The target is an Activator of Hsp90 ATPase 1 family protein.

Target sequence: MEYGRIERTLYVEATPEVVYEVISSPEHLREWWPDEASLDPVPGAVGELVWGDRNDSDASVALLTVVDALPPKLFSFRWGHPADEAADAGNSLFVTFELSPSGTGTTVQMTEIGFRERGWEIAVLEREYNSHIEGWELFLPRLVAYAGKVGAGR

Starting minibinder sequence: GIARLPPEELLRHIARAQRVIRRRYRKAPQSGSFLKFAKKLEAATRAGRATEEARETFERIYRRFVLQ

Co-folded model of the target and the binder:
Amino acid sequence: MEYGRIERTLYVEATPEVVYEVISSPEHLREWWPDEASLDPVPGAVGELVWGDRNDSDASVALLTVVDALPPKLFSFRWGHPADEAADAGNSLFVTFELSPSGTGTTVQMTEIGFRERGWEIAVLEREYNSHIEGWELFLPRLVAYAGKVGAGR
Amino acid sequence: GIARLPPEELLRHIARAQRVIRRRYRKAPQSGSFLKFAKKLEAATRAGRATEEARETFERIYRRFVLQ
Repeated sequence: MEYGRIERTLYVEATPEVVYEVISSPEHLREWWPDEASLDPVPGAVGELVWGDRNDSDASVALLTVVDALPPKLFSFRWGHPADEAADAGNSLFVTFELSPSGTGTTVQMTEIGFRERGWEIAVLEREYNSHIEGWELFLPRLVAYAGKVGAGR
Repeated sequence: GIARLPPEELLRHIARAQRVIRRRYRKAPQSGSFLKFAKKLEAATRAGRATEEARETFERIYRRFVLQ
């Protein structure tokens, strides 16, 4: 099994500017992805995402560090690194959202890479990769629906 | 498949999935959403209000995390 890369292509009925806001603003992120978000969308900024109820021991938390912030075309970050370490290839995964005008909407190319660079043994690599596949399968349809709704209101 | 199980049997699978996710995926980003989803489905199943869509989503999660 090959666990190096996740790729998804989406079409959103909204302009690239709207889609960029939806993927980079904590106000919008909370509508489709985490339950709580704290983030400044500027390179080098460190943010926090929470899935689940923060008061519940079952909640999961991820830190992210913004890498590219080039509205309306490109937003990227490393995430999953520890609080006391700068993000790098050994301690985080790299996510890219690339936006292109397409008809009246936007084609979104999402990639996540860096799984093999984490140095995980194969069983851990498989678990982490499958968790991220399922996460994106759960949330990317919500991104499409929510961004389309925001676009329709403009 | 798991999506078509009677409520009592589905509840056992939901409990198993929660244990596996807590044990093996505790540090994975987004795992809290899987656990939150499982808890909501558990409540809906006990109330007789679990939707087909929710049961099918759970089956996909179960196959990926428990049967893997």

All structures here are computed, and every effect on binding is a prediction that no experiment has checked.

## Variant 1: R22M

R22M is predicted to be strongly damaging compared with the starting design, which remains the running best. R22, in the binder's first helix, forms a salt bridge with D58 in a target loop. Methionine is also long and flexible but has no charge, and the variant cannot be placed reliably on the target. The lost charge pairing is the likely cause.

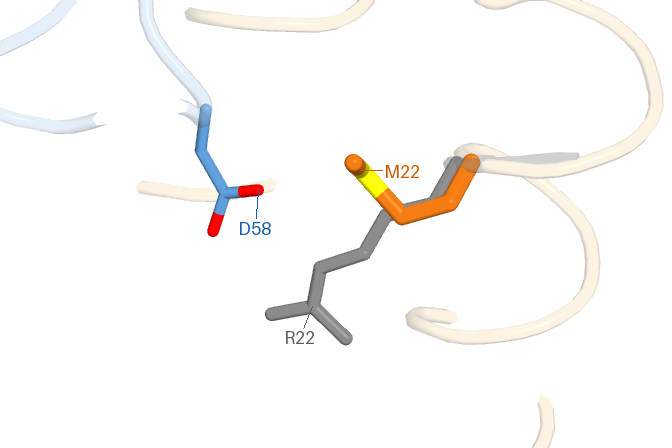
R22M near target D58, laid onto the earlier pose, with the old side chain gray, the new one orange and the target residue blue. Only one of the repeated predictions is pictured each time, with dashes for its possible hydrogen bonds; some don't hold up in repeat predictions, and the text doesn't count them.

## Variant 2: R64V

In the third helix, R64V is predicted to be damaging. The arginine lies against target N130 and E134 and makes a salt bridge with the latter. Valine has neither that reach nor that charge, and it suits a helix less well, which may explain why the binding mode becomes uncertain.

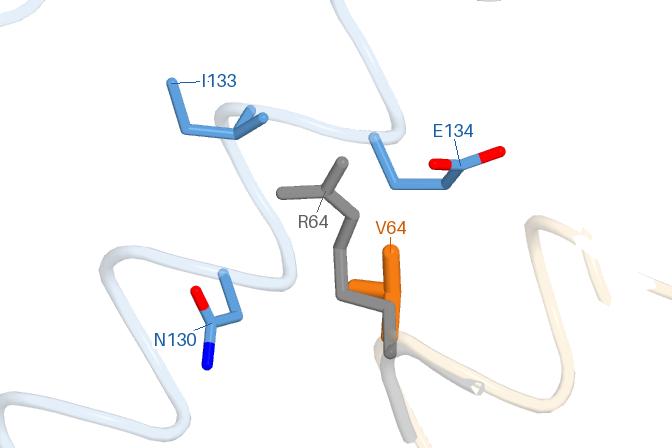
R64V laid onto the earlier pose, beside target N130, I133 and E134.

## Variant 3: G32K/S33Y

Together, G32K/S33Y are predicted to be severely damaging. Near the start of the second helix, binder G32 has a backbone hydrogen bond with target S60, while S33 rests against target W51 and F139. Both mutations add bulk, and no dependable complex emerges. Crowding is plausible, but this variant alone cannot say at which position.

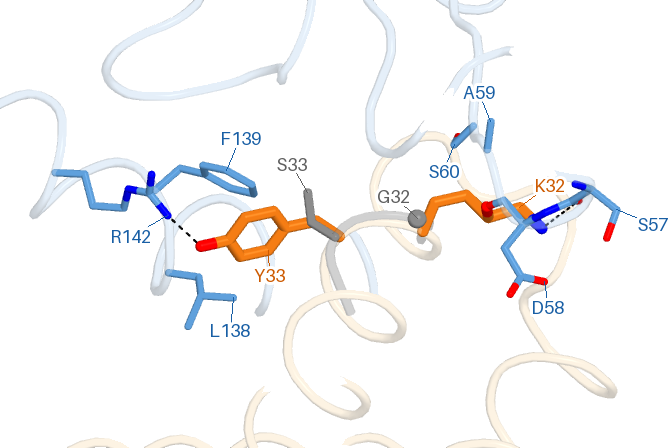
G32K/S33Y with target residues S57 to S60, L138, F139 and R142.

## Variant 4: R24N/F34H

R24N/F34H is predicted to be highly damaging. In the first helix, R24 touches target R127 and shares a backbone hydrogen bond with it, despite their like charges. In the second, F34 covers E134, G135 and L138 on a target helix. The smaller, more polar histidine may cover that patch poorly, although the variant's placement is unclear and either mutation could be responsible.

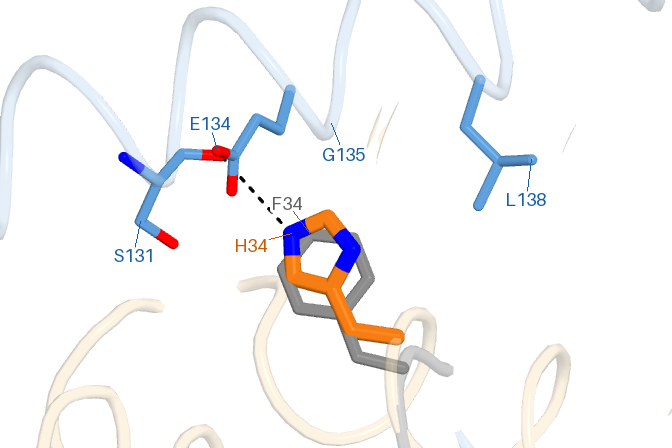
F34H beside target S131, E134, G135 and L138.

## Variant 5: K36H

The prediction for K36H is that it is damaging. K36 reaches from the second helix to form a salt bridge with D35 on a target strand. Histidine is shorter and mostly uncharged at neutral pH, so it probably cannot keep that pairing, and the modeled binder has no well-defined position.

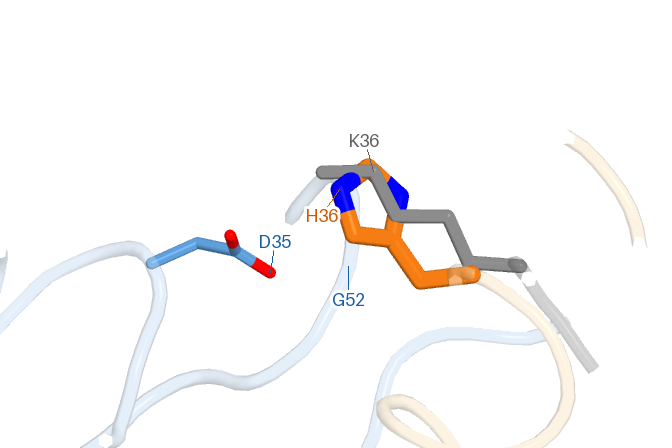
K36H with target D35 and G52.

## Variant 6: K39Q

K39Q, further along the second helix, is predicted to be very damaging. The lysine forms salt bridges with target D56 and D58, on the acidic loop that binder R22 also engages. Glutamine can donate hydrogen bonds but cannot offset the loop's charge, a likely reason that the variant does not dock convincingly.

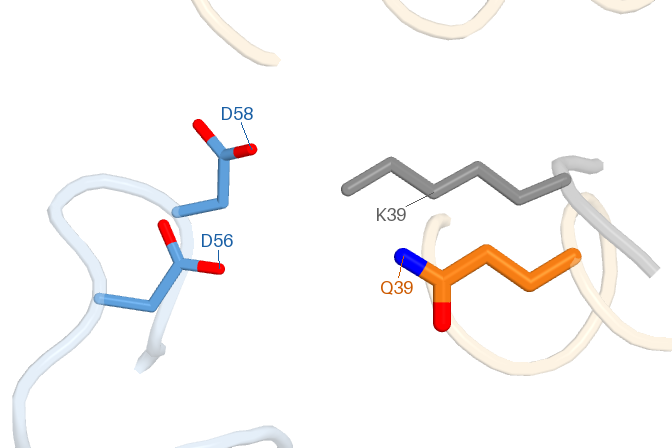
K39Q with target D56 and D58.

## Variant 7: R22G/G32P

The pair R22G/G32P is predicted to be strongly damaging. Glycine removes the side chain that pairs with target D58. Proline restricts the backbone and removes its amide hydrogen just where binder G32 bonds with target S60. Either could account for the lack of a reliable bound structure.

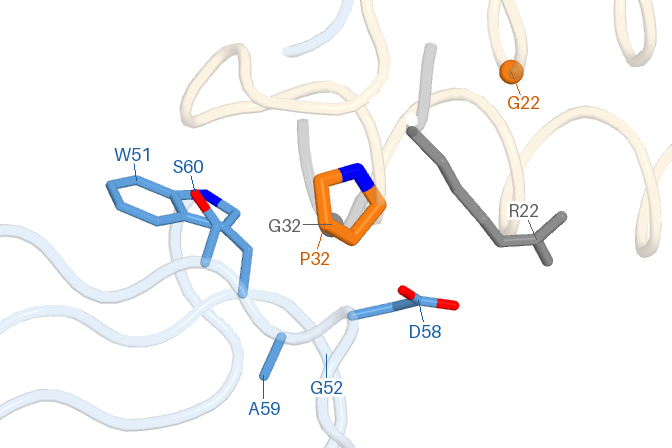
R22G/G32P with target W51, G52, D58, A59 and S60.

## Variant 8: F65R

F65R is predicted to be damaging. Near the end of the third helix, F65 sits against target N130, S131 and E134. An arginine might look like a natural partner for E134, but the model settles on no trustworthy arrangement. This spot may prefer nonpolar packing, with binder R60 and R64 already supplying charge.

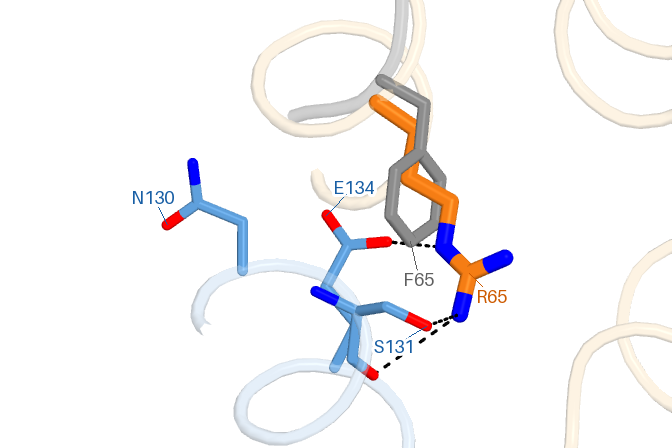
F65R beside target N130, S131 and E134.

## Variant 9: S31D/G32N

S31D/G32N is predicted to be severely damaging. Both original residues make backbone hydrogen bonds with target S60, and after the change the binder's placement is doubtful. Aspartate brings negative charge toward an acidic region, and asparagine adds bulk where the chains approach closely. Every variant that replaces G32 fares badly, though each carries another mutation too.

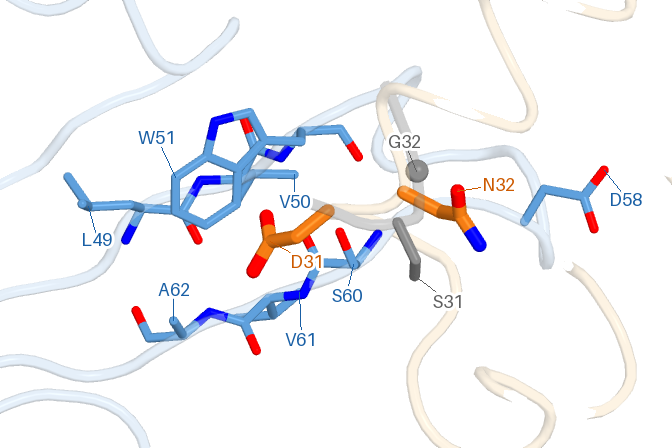
S31D/G32N laid onto the earlier pose, with target residues including W51, D58, S60 and A62.

## Variant 10: S33Y

On its own, S33Y is predicted to be strongly advantageous, and it becomes the running best. Tyrosine keeps serine's contacts with target W51 and F139, extends to L138 and R142, and hydrogen bonds to R142. A ring with a polar tip seems to suit this hydrophobic patch and its charged edge.

Changes elsewhere may also matter: binder R26 gains contacts with target D58 and A59, and binder P29 gains a backbone hydrogen bond with S60, while some packing on target G135 and N130 is lost. The result also points to G32K as the problem in variant 3.

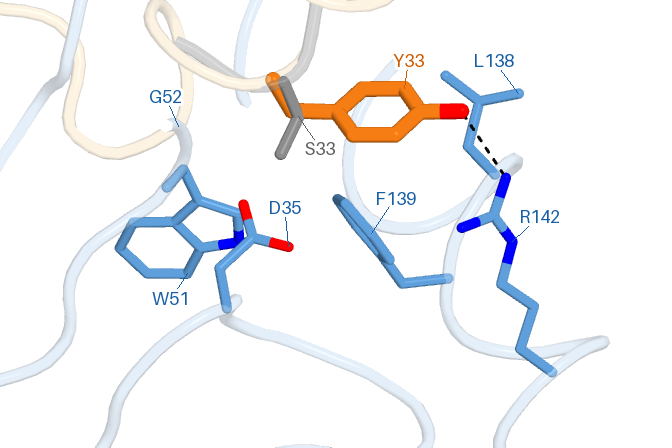
S33Y among target D35, W51, G52, L138, F139 and R142.

## Variant 11: Y33I/I61Y

Against the new running best, Y33I/I61Y is predicted to be highly damaging. Isoleucine cannot reproduce the tyrosine's hydrogen bond to target R142. In the third helix, I61 touches target E134, and a larger ring may not fit there. The complex is too uncertain to interpret, and the effects cannot be separated.

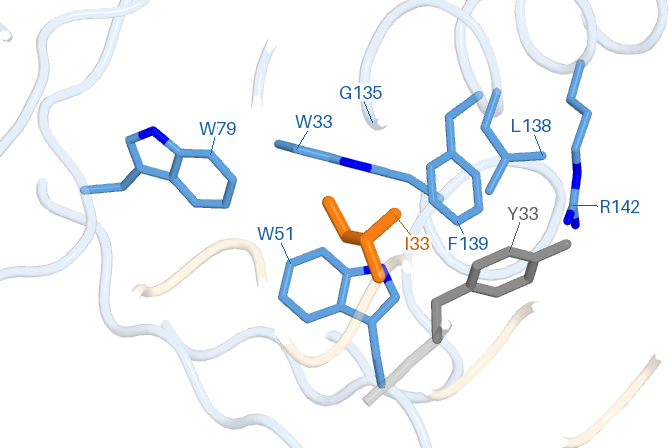
Y33I with target residues including W51, L138, F139 and R142.

## Variant 12: A28E

A28E, in the loop between the first two helices, is predicted to be damaging. Alanine only grazes target S60, E128 and S131. Glutamate packs against E128 and S131 and hydrogen bonds to S131, but it also puts its negative charge beside E128. In this background, repulsion or the cost of burying a polar group may outweigh the added contacts.

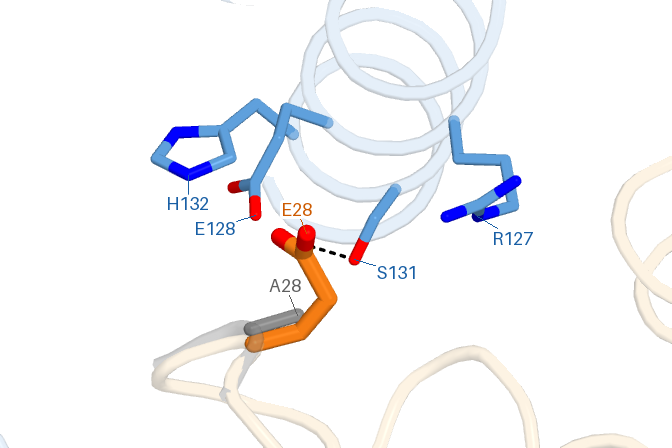
A28E with target R127, E128, S131 and H132.

## Variant 13: R60M

The third-helix mutation R60M is predicted to be damaging. R60 leans on target E134 and forms a salt bridge with it, whereas methionine makes no lasting contact. The binder shifts, and its R24 and Y25 lose their packing against target R127. New hydrogen bonds, from binder Y25 to E134 and binder K27 to the S57 backbone, apparently do not compensate.

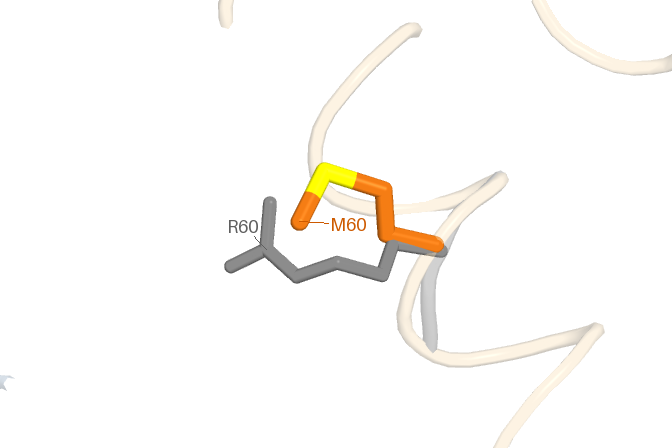
R60M, with the old binder laid onto the new pose and no target residue close enough to draw.

## Variant 14: A28Q

A28Q is predicted to be damaging. Where alanine makes only slight contact, glutamine hydrogen bonds with target E128 and S131 and has a backbone bond with S60. However, the binder moves, and its Y25 leaves target R127 and S131 for E134. Since a neutral residue also loses ground here, charge repulsion is unlikely to be the whole story at position 28.

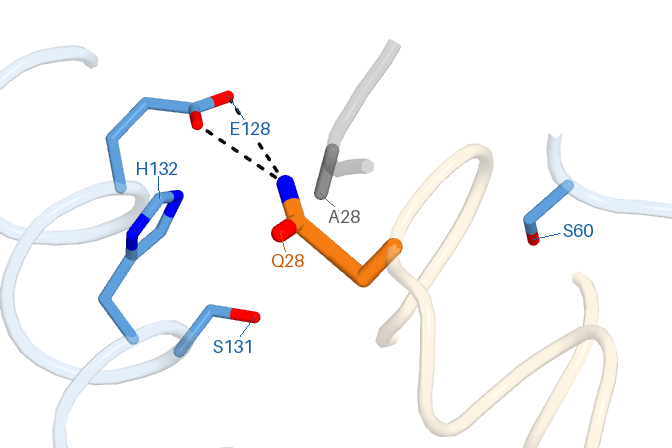
A28Q with target S60, E128, S131 and H132.

## Variant 15: S31A

At the start of the second helix, S31A is predicted to be damaging. The backbone hydrogen bond with target S60 survives, but binder R26 loses its contacts with target D58 and A59. Serine often caps a helix, so its hydroxyl may help shape this turn. The contacts at position 31 alone do not explain the result.

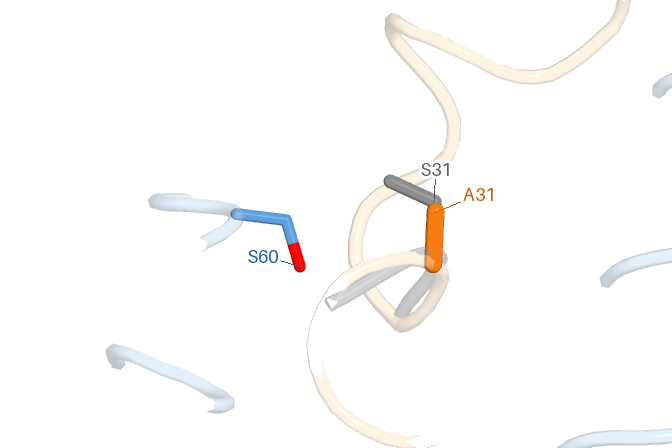
S31A beside target S60.

## Variant 16: A28E/F65L

The combination A28E/F65L is predicted to be advantageous, and both mutations join Y33 in the running best. E28 is still close to target E128, but it now packs against and hydrogen bonds with H132 as well as S131. L65 keeps the phenylalanine's contact with target S131 and gives up E134, while binder R26 lets go of D58 and A59.

Because A28E alone is damaging, F65L makes the difference in this background, perhaps by letting the loop settle differently. Leucine is never tried without E28, so whether the glutamate helps is unknown.

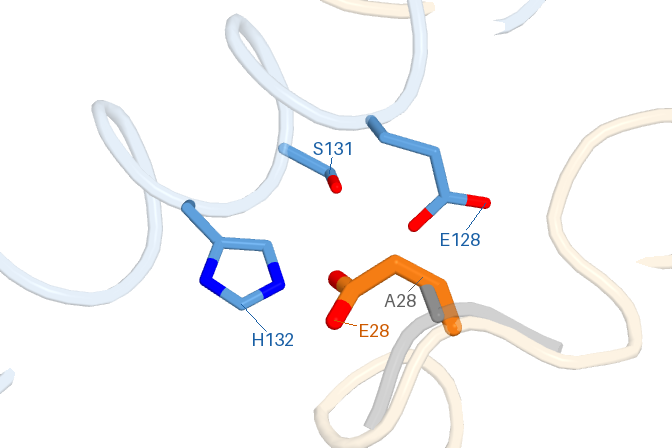
A28E with target E128, S131 and H132.

## Variant 17: Q30F

Q30F is predicted to be tolerated, with essentially no change, and is not carried forward. From the binder's loop, Q30 hydrogen bonds to target W33 and nestles against W51, W79 and F139. Phenylalanine touches all of these plus H132, G135 and W136, but gives up the hydrogen bond. Broader packing in this aromatic pocket appears to roughly balance that loss.

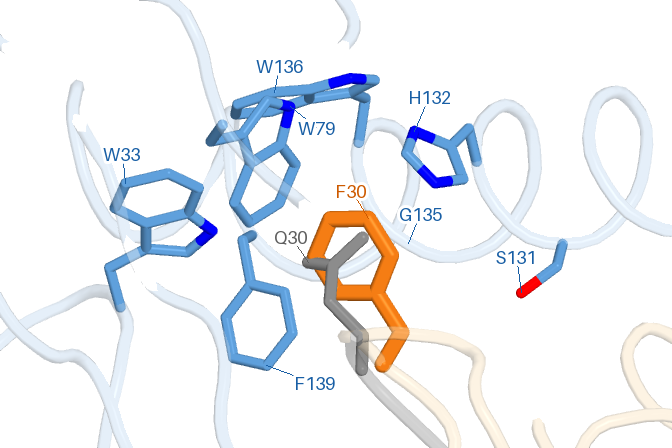
Q30F among target residues including W33, W79, H132, W136 and F139.

## Variant 18: R22Y

R22Y is predicted to be very damaging. The salt bridge with target D58 disappears, and tyrosine merely brushes S57 and D58. Taken with the methionine variant, this suggests that position 22 needs positive charge and that size is no substitute.

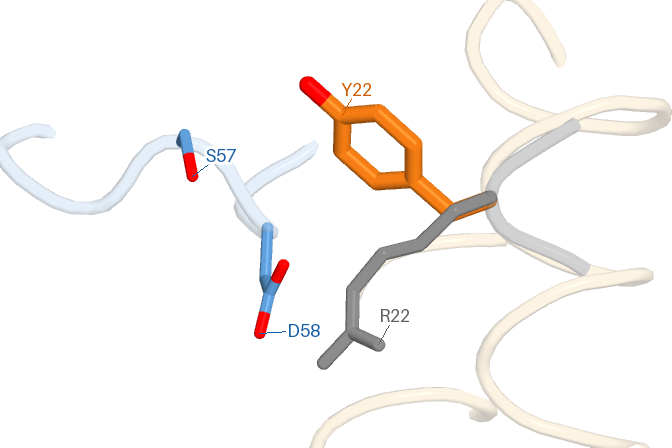
R22Y beside target S57 and D58.

## Variant 19: Y33G

Y33G is predicted to be advantageous and becomes the running best. Glycine gives up the hydrogen bond to target R142 and only skims W51, S60, L138 and F139. Elsewhere, binder E28, Q30 and K36 gain packing against target E128, G135 and D35, respectively. The E28 hydrogen bond to target H132 is lost, along with some packing on target A62 and E134.

Removing the ring may let neighboring residues seat better in this background. Still, the contacts do not clearly explain why tyrosine beats serine earlier and glycine beats tyrosine here.

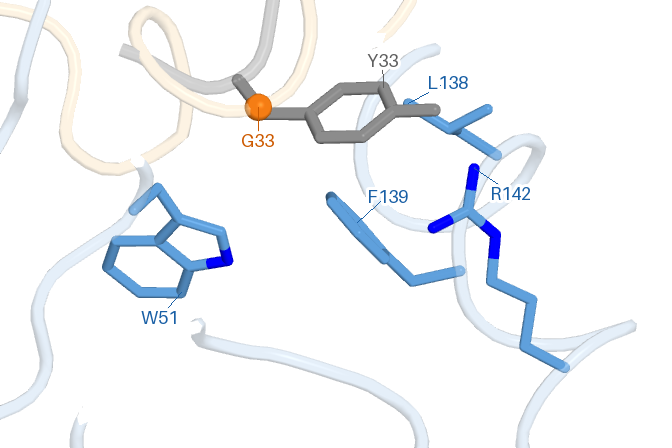
Y33G with target W51, L138, F139 and R142.

## The overall best and what the target favors

The best design carries A28E/S33G/F65L relative to the start, a combination predicted to be strongly advantageous.

Final sequence: GIARLPPEELLRHIARAQRVIRRRYRKEPQSGGFLKFAKKLEAATRAGRATEEARETFERIYRRLVLQ

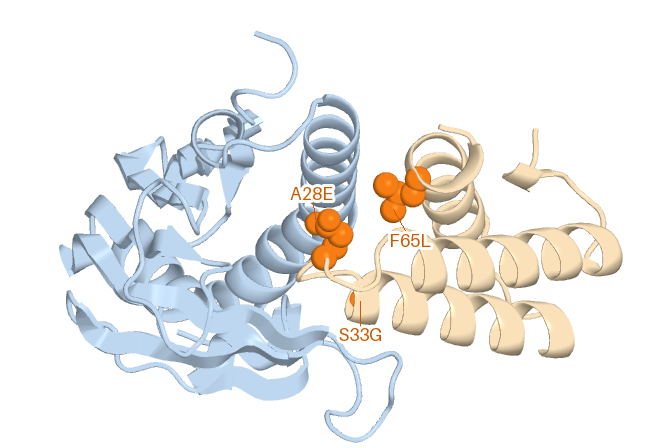
The whole final complex, with the target pale blue, the binder pale orange and side chains that differ from the start as orange spheres.

Above all, the predictions favor long, positively charged side chains facing the target's acidic residues. Binder R22 and K39 hold the loop around D58, K36 pairs with target D35, and R60 and R64 pair with target E134. Every neutral replacement tried at these positions is damaging, most of all at 22 and 39.

In the middle of the interface, they favor binder S31 and G32, whose backbone hydrogen bonds engage target S60, and either glutamine or phenylalanine at 30 in the aromatic pocket. F34 is retained against the target helix, though never tested alone. Position 33 does well as tyrosine or, alongside E28 and L65, better as glycine. Position 65 appears to prefer a nonpolar side chain.

The modeled results argue against removing the basic anchors, replacing G32, putting arginine at 65, or introducing glutamate or glutamine at 28 while F65 remains.